# Nanobody substitutions against a Bet v I/major latex protein domain

The nanobody in this example covers a largely nonpolar surface on a Bet v I/major latex protein domain-containing protein from a flowering plant. The site combines a loop rich in proline and glycine, a second loop bearing a phenylalanine, and a neighboring helical stretch.

Target sequence: MHGQVSNELEVDVPASKVWEIYGTTKLPQLTQEALKDFVEKVEIVGDGGVGSTVKIVFVPGVIPGITWYKKKYTKVDNENRVKETEDVEGGYLDLGFTLYRVRFEIIEKDKDSSIIKSTVEYDLKDEAAANASIISIAPYAKLAQAAKEQLIKTKA

Starting nanobody sequence: EVQLLESGGGLVQPGGSLRLSCAASGFTFDTLYSYWVRQAPGKGPEWVSTINDKSGKPYYADSVKGRFTISRDNSKNTLYLQMNSLRAEDTAVYYCAKITIDENLNLSNYRGQGTLVTVSS

Numbering runs sequentially along each chain and follows no antibody scheme. At the start, the binder's CDR1, CDR2 and framework residue W47 meet the target loop from P60 to P64, while CDR3 lies across target F38 and the helix around target A138.

All structures here are modeled, and each binding outcome is a prediction drawn from those models, with nothing measured. Every mutant is compared with the parent sequence, the best design so far, and replaces it only by ranking higher.

## 1. L105F

Binder L105, in CDR3, rests against target A141. With phenylalanine in its place, predicted binding is weaker. The mutant cannot be placed reliably on the target, so its contacts are unknown, but the rigid ring may be too large to lie against the helix.

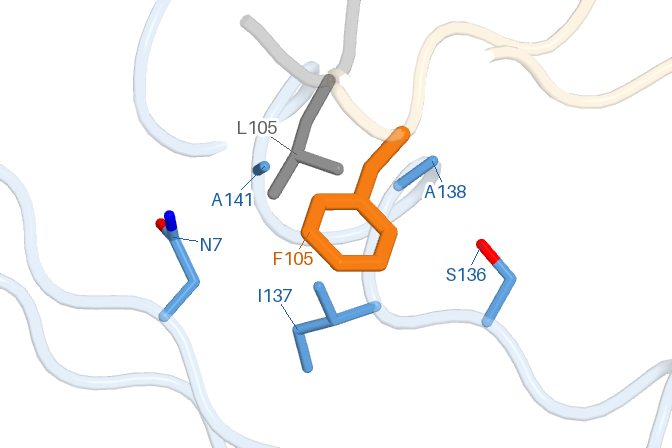
L105F near target N7, A138 and A141, with the old side chain gray, the new one orange and target residues blue. Here and below, any dashes link polar atoms that lie close in one sampled model; some don't hold up in repeat predictions, and the text doesn't count them.

## 2. N52V

Binder N52, in CDR2, has no consistent partner on the target. The valine mutant ranks higher and becomes the parent sequence.

V52 only grazes target P64, S133 and I134, but other contacts appear. Binder Y33 meets target V62 and hydrogen-bonds to the backbone of target I134, and binder K57 reaches target A130. A compact nonpolar side chain probably lets its neighbors settle closer to the target.

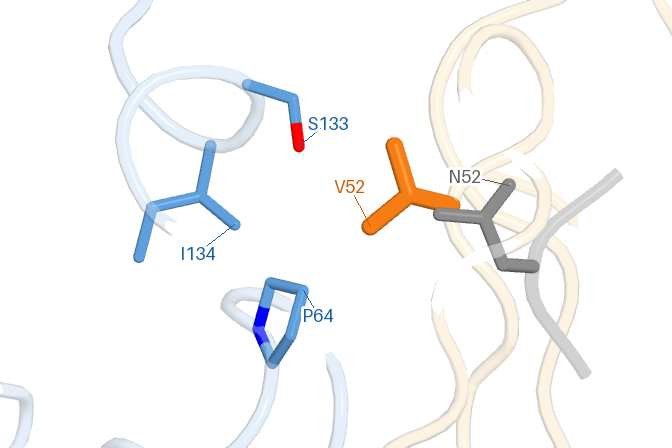
N52V beside target P64, S133 and I134.

## 3. V52H

Histidine now replaces the valine that brushes target P64, S133 and I134. Predicted binding is reduced, so valine stays.

H52 makes no lasting contact. Binder Y33 loses the interactions it just gained, and binder Y59 loses a hydrogen bond to target N131. Like asparagine, histidine may be too polar or poorly shaped for this spot.

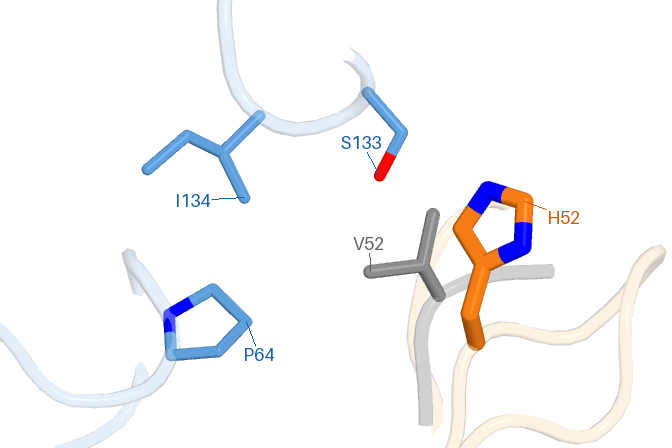
V52H with target P64, S133 and I134.

## 4. T50W

Binder T50, in CDR2, sits against target P64. The tryptophan mutant ranks far lower, and no dependable model of the complex emerges. The bulky indole likely takes up room that the target loop needs.

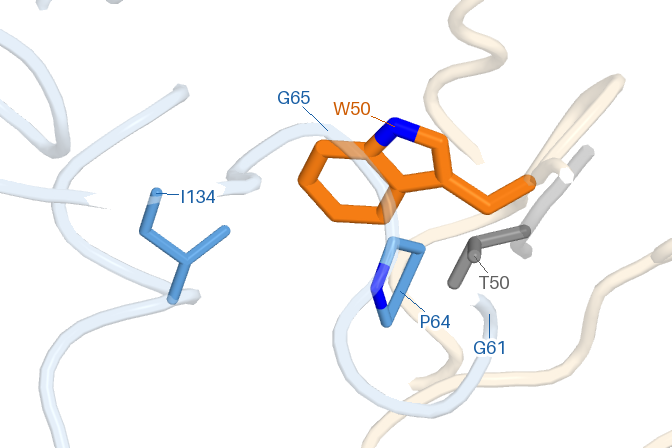
T50W near target G61, P64, G65 and I134.

## 5. Y35A

Binder Y35, in CDR1, lies against target G61. Cutting it back to alanine weakens predicted binding.

A35 still touches that glycine, and binder V37 gains contact with target P60, but binder Y33 loses target V62. Glycine leaves the loop's backbone exposed, and a flat ring probably covers it better than a methyl group can.

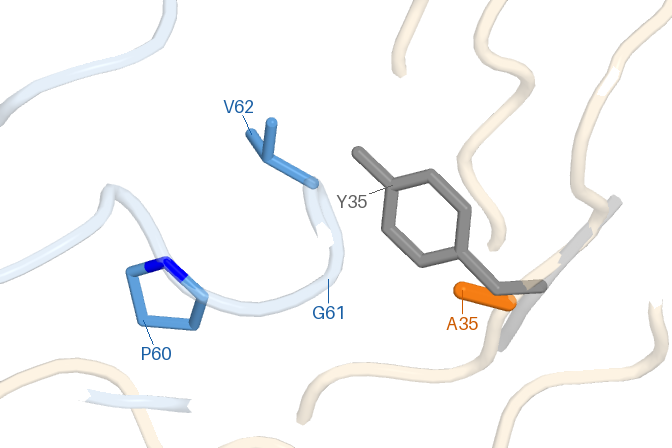
Y35A beside target P60, G61 and V62.

## 6. Y35F

The same tyrosine over target G61 becomes phenylalanine, losing only its hydroxyl. Predicted binding is essentially unchanged, and the parent sequence keeps Y35. F35 preserves the glycine contact. Taken with the alanine mutant, this suggests that the ring does the work.

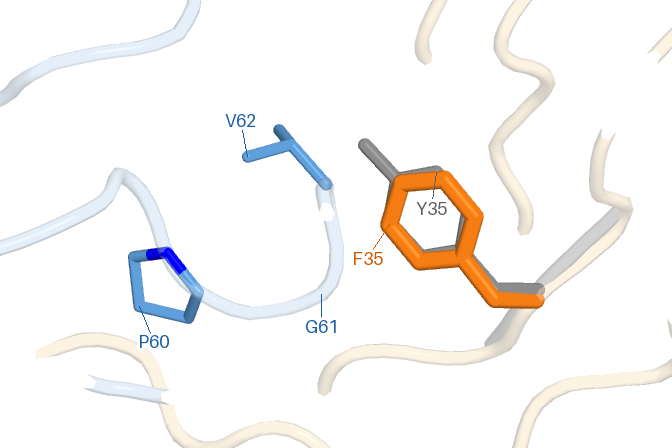
Y35F beside target P60, G61 and V62.

## 7. Y59A

Binder Y59, in CDR2, touches target P64, N131 and I134 and forms a hydrogen bond with that asparagine. With alanine here, predicted binding is much weaker. The mutant has no well-defined bound position, plausibly because it lacks the ring that bridged the target's loop and helical stretch.

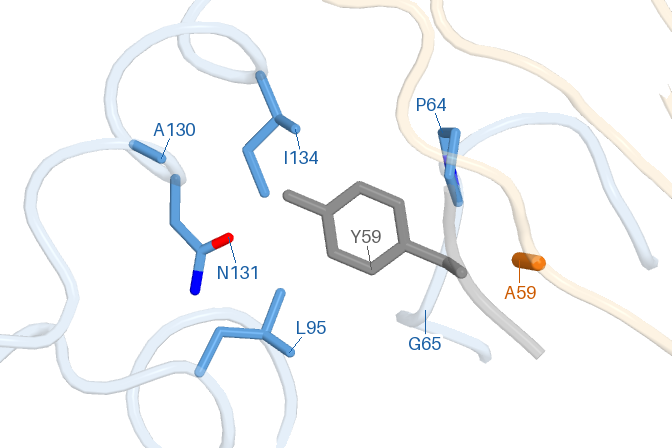
Y59A among target residues including P64, N131 and I134.

## 8. Y33F

Binder Y33, in CDR1, contacts target V62 and P64 and hydrogen-bonds to the backbone of target I134. Substituting phenylalanine improves predicted binding, and the change is carried forward.

F33 gives up the hydrogen bond and lies against target P64 and I134. A hydroxyl must shed water to enter a nonpolar site, and the bond it forms here may not repay that cost.

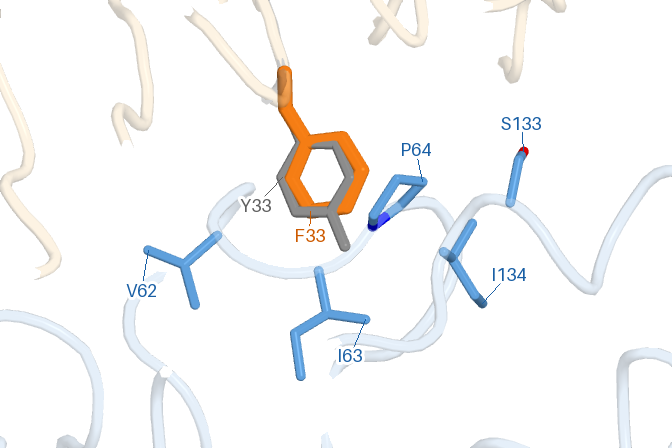
Y33F near target V62, P64 and I134.

## 9. I101V

Binder I101, in CDR3, touches target A138, and valine shortens it by one carbon. This mutant ranks higher and takes over as the parent sequence. V101 meets the same alanine, so the contacts do not explain the gain.

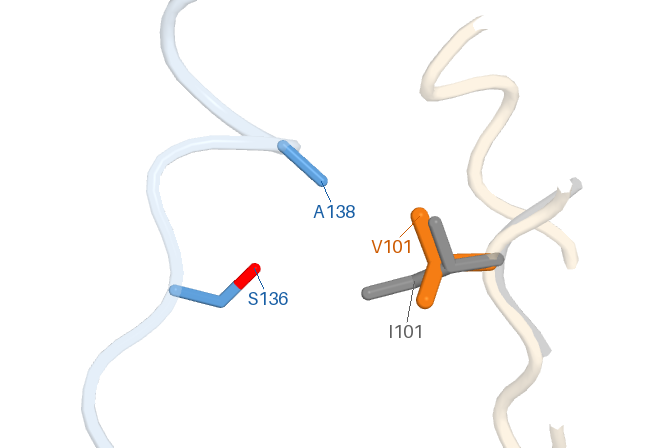
I101V with target S136 and A138.

## 10. P58L

Binder P58, in CDR2, makes no regular contact with the target. Predicted binding is stronger with leucine, which is retained.

L58 does not engage the target either, and binder V101 loses its contact with target A138, so the interface offers no clear explanation. Releasing proline's backbone constraint might help position the flanking binder residues K57 and Y59.

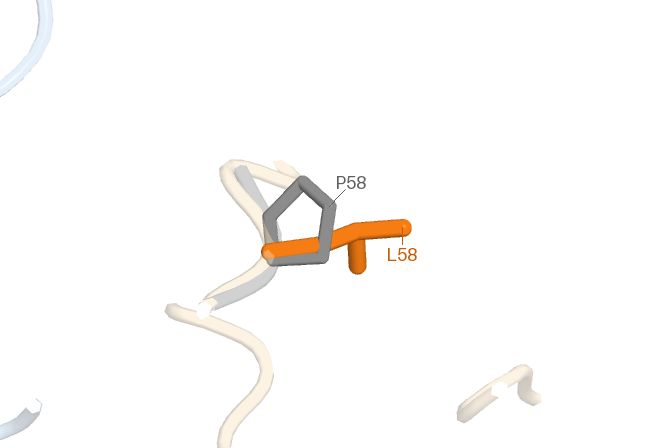
P58L, with no target residue close enough to be drawn.

## 11. F33Y

In the current parent sequence, binder F33 nestles against target V62, P64 and I134. Restoring tyrosine reduces predicted binding, so phenylalanine remains.

Y33 keeps these contacts and regains the hydrogen bond to the backbone of target I134, while binder L105 picks up target A138. More contacts need not mean a higher rank. As before, burying the hydroxyl seems to cost more than it returns.

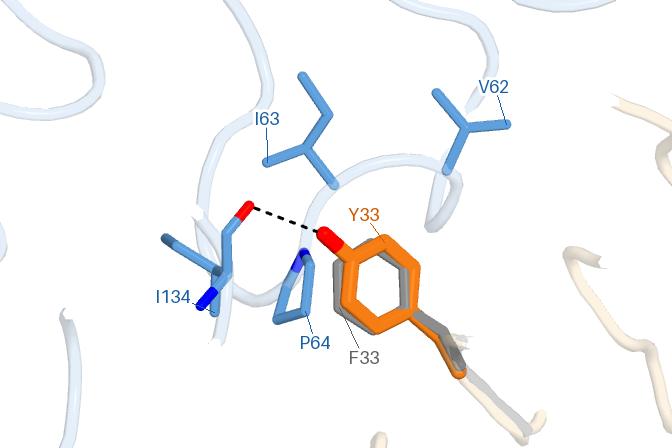
F33Y near target V62, I63, P64 and I134.

## 12. S108L

Binder S108, in CDR3, only skims target F38. The leucine mutant ranks lower.

L108 makes equally marginal contact with that ring, although binder V101 recovers target A138. The contacts leave the decline unexplained. One possibility is that leucine adds nonpolar surface that the target cannot bury.

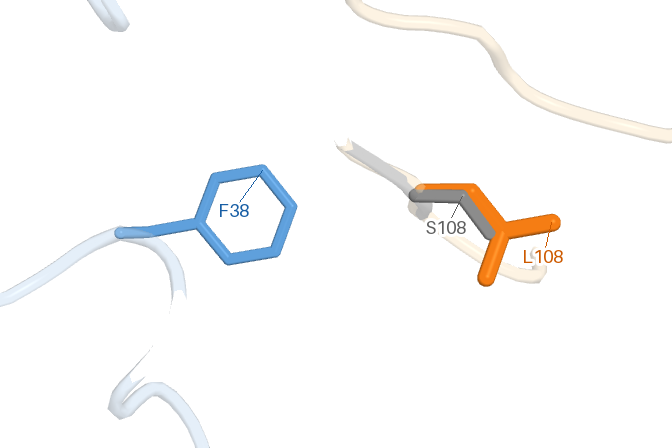
S108L next to target F38.

## 13. F33V

Valine replaces binder F33, whose ring spans target V62, P64 and I134. The result is weaker predicted binding. V33 retains just a glancing contact with target V62, which suggests that this position needs reach as well as nonpolar character.

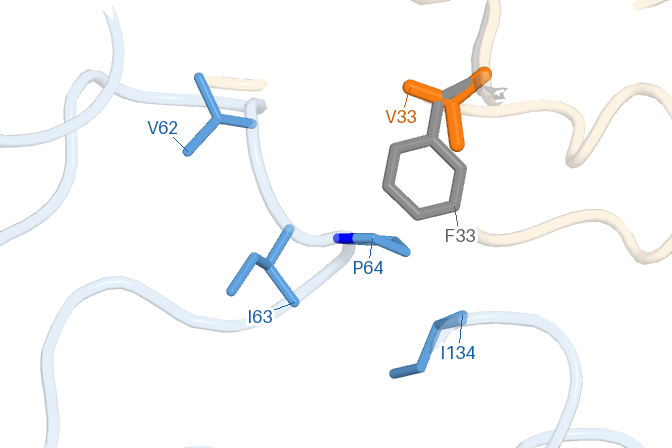
F33V near target V62, I63, P64 and I134.

## 14. Y59F

Binder Y59 still lies against target P64, N131 and I134, with its hydrogen bond to the asparagine. The phenylalanine mutant ranks about level with the parent sequence, which keeps tyrosine.

F59 loses the hydrogen bond but preserves the packing and adds target L95, while binder F33 loses target V62. Given the large drop with alanine, the ring appears to matter much more than the hydroxyl.

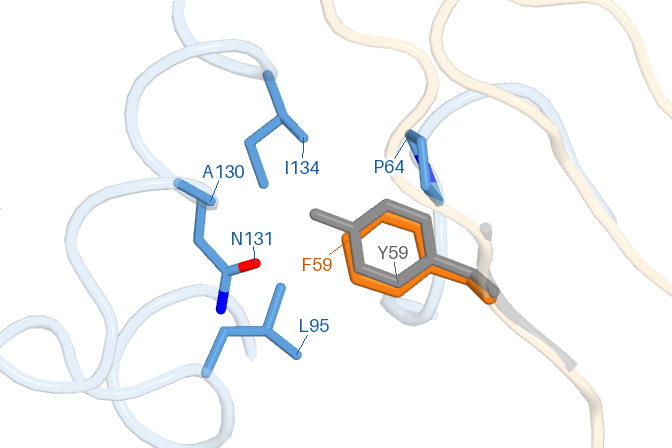
Y59F among target P64, L95, A130, N131 and I134.

## 15. T50L

Leucine is substituted for binder T50, which abuts target P64. Predicted binding is sharply reduced, and the modeled complex is too uncertain to interpret. Since leucine and tryptophan are both larger than threonine, crowding is a likely cause, though both also remove its hydroxyl.

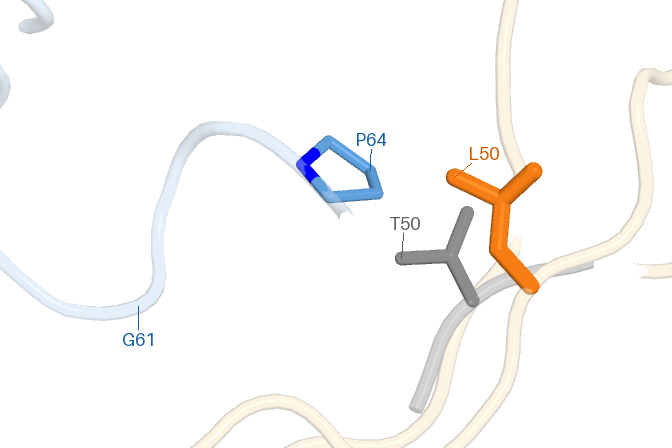
T50L beside target G61 and P64.

## The final design and what the target favors

The best design of the series carries Y33F, N52V, P58L and I101V. It ranks far higher than the start, and its interface is predicted with confidence.

Final nanobody sequence: EVQLLESGGGLVQPGGSLRLSCAASGFTFDTLFSYWVRQAPGKGPEWVSTIVDKSGKLYYADSVKGRFTISRDNSKNTLYLQMNSLRAEDTAVYYCAKITVDENLNLSNYRGQGTLVTVSS

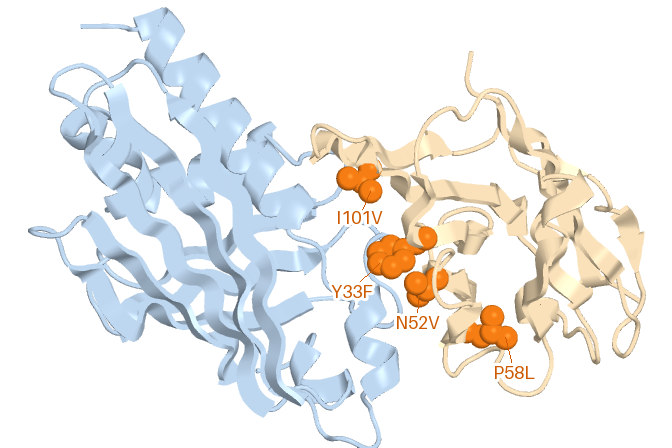
The whole final complex, with the target pale blue, the binder pale orange and the side chains that differ from the start shown as orange spheres.

The predictions favor a binder that surrounds the target's P60 to G65 loop with aromatic rings. At binder position 33, phenylalanine outranks both tyrosine and valine, while positions 35 and 59 accept either tyrosine or phenylalanine. Compact residues suit the spaces nearby, with threonine preferred at binder position 50 and valine at 52. Binder L58 and V101 are also favored, although neither makes consistent target contact in the final model.

Binder P45 and W47 cover more of the same loop, and binder S55 and K57 reach target S133 and A130, respectively. In CDR3, the aliphatic I99, L105 and L107 cover target F38 and the helix from A138 to A141, while binder N109 hydrogen-bonds to the backbone of target D37. Of these binder positions, only 105 is varied, so the case for the others rests on modeled contacts alone.

The predictions argue against enlarging binder positions 50 and 105, placing asparagine or histidine at 52, putting leucine at 108, or removing the rings at 33, 35 and 59. At the positions tested, they reward well-fitted nonpolar packing more than extra hydrogen bonds.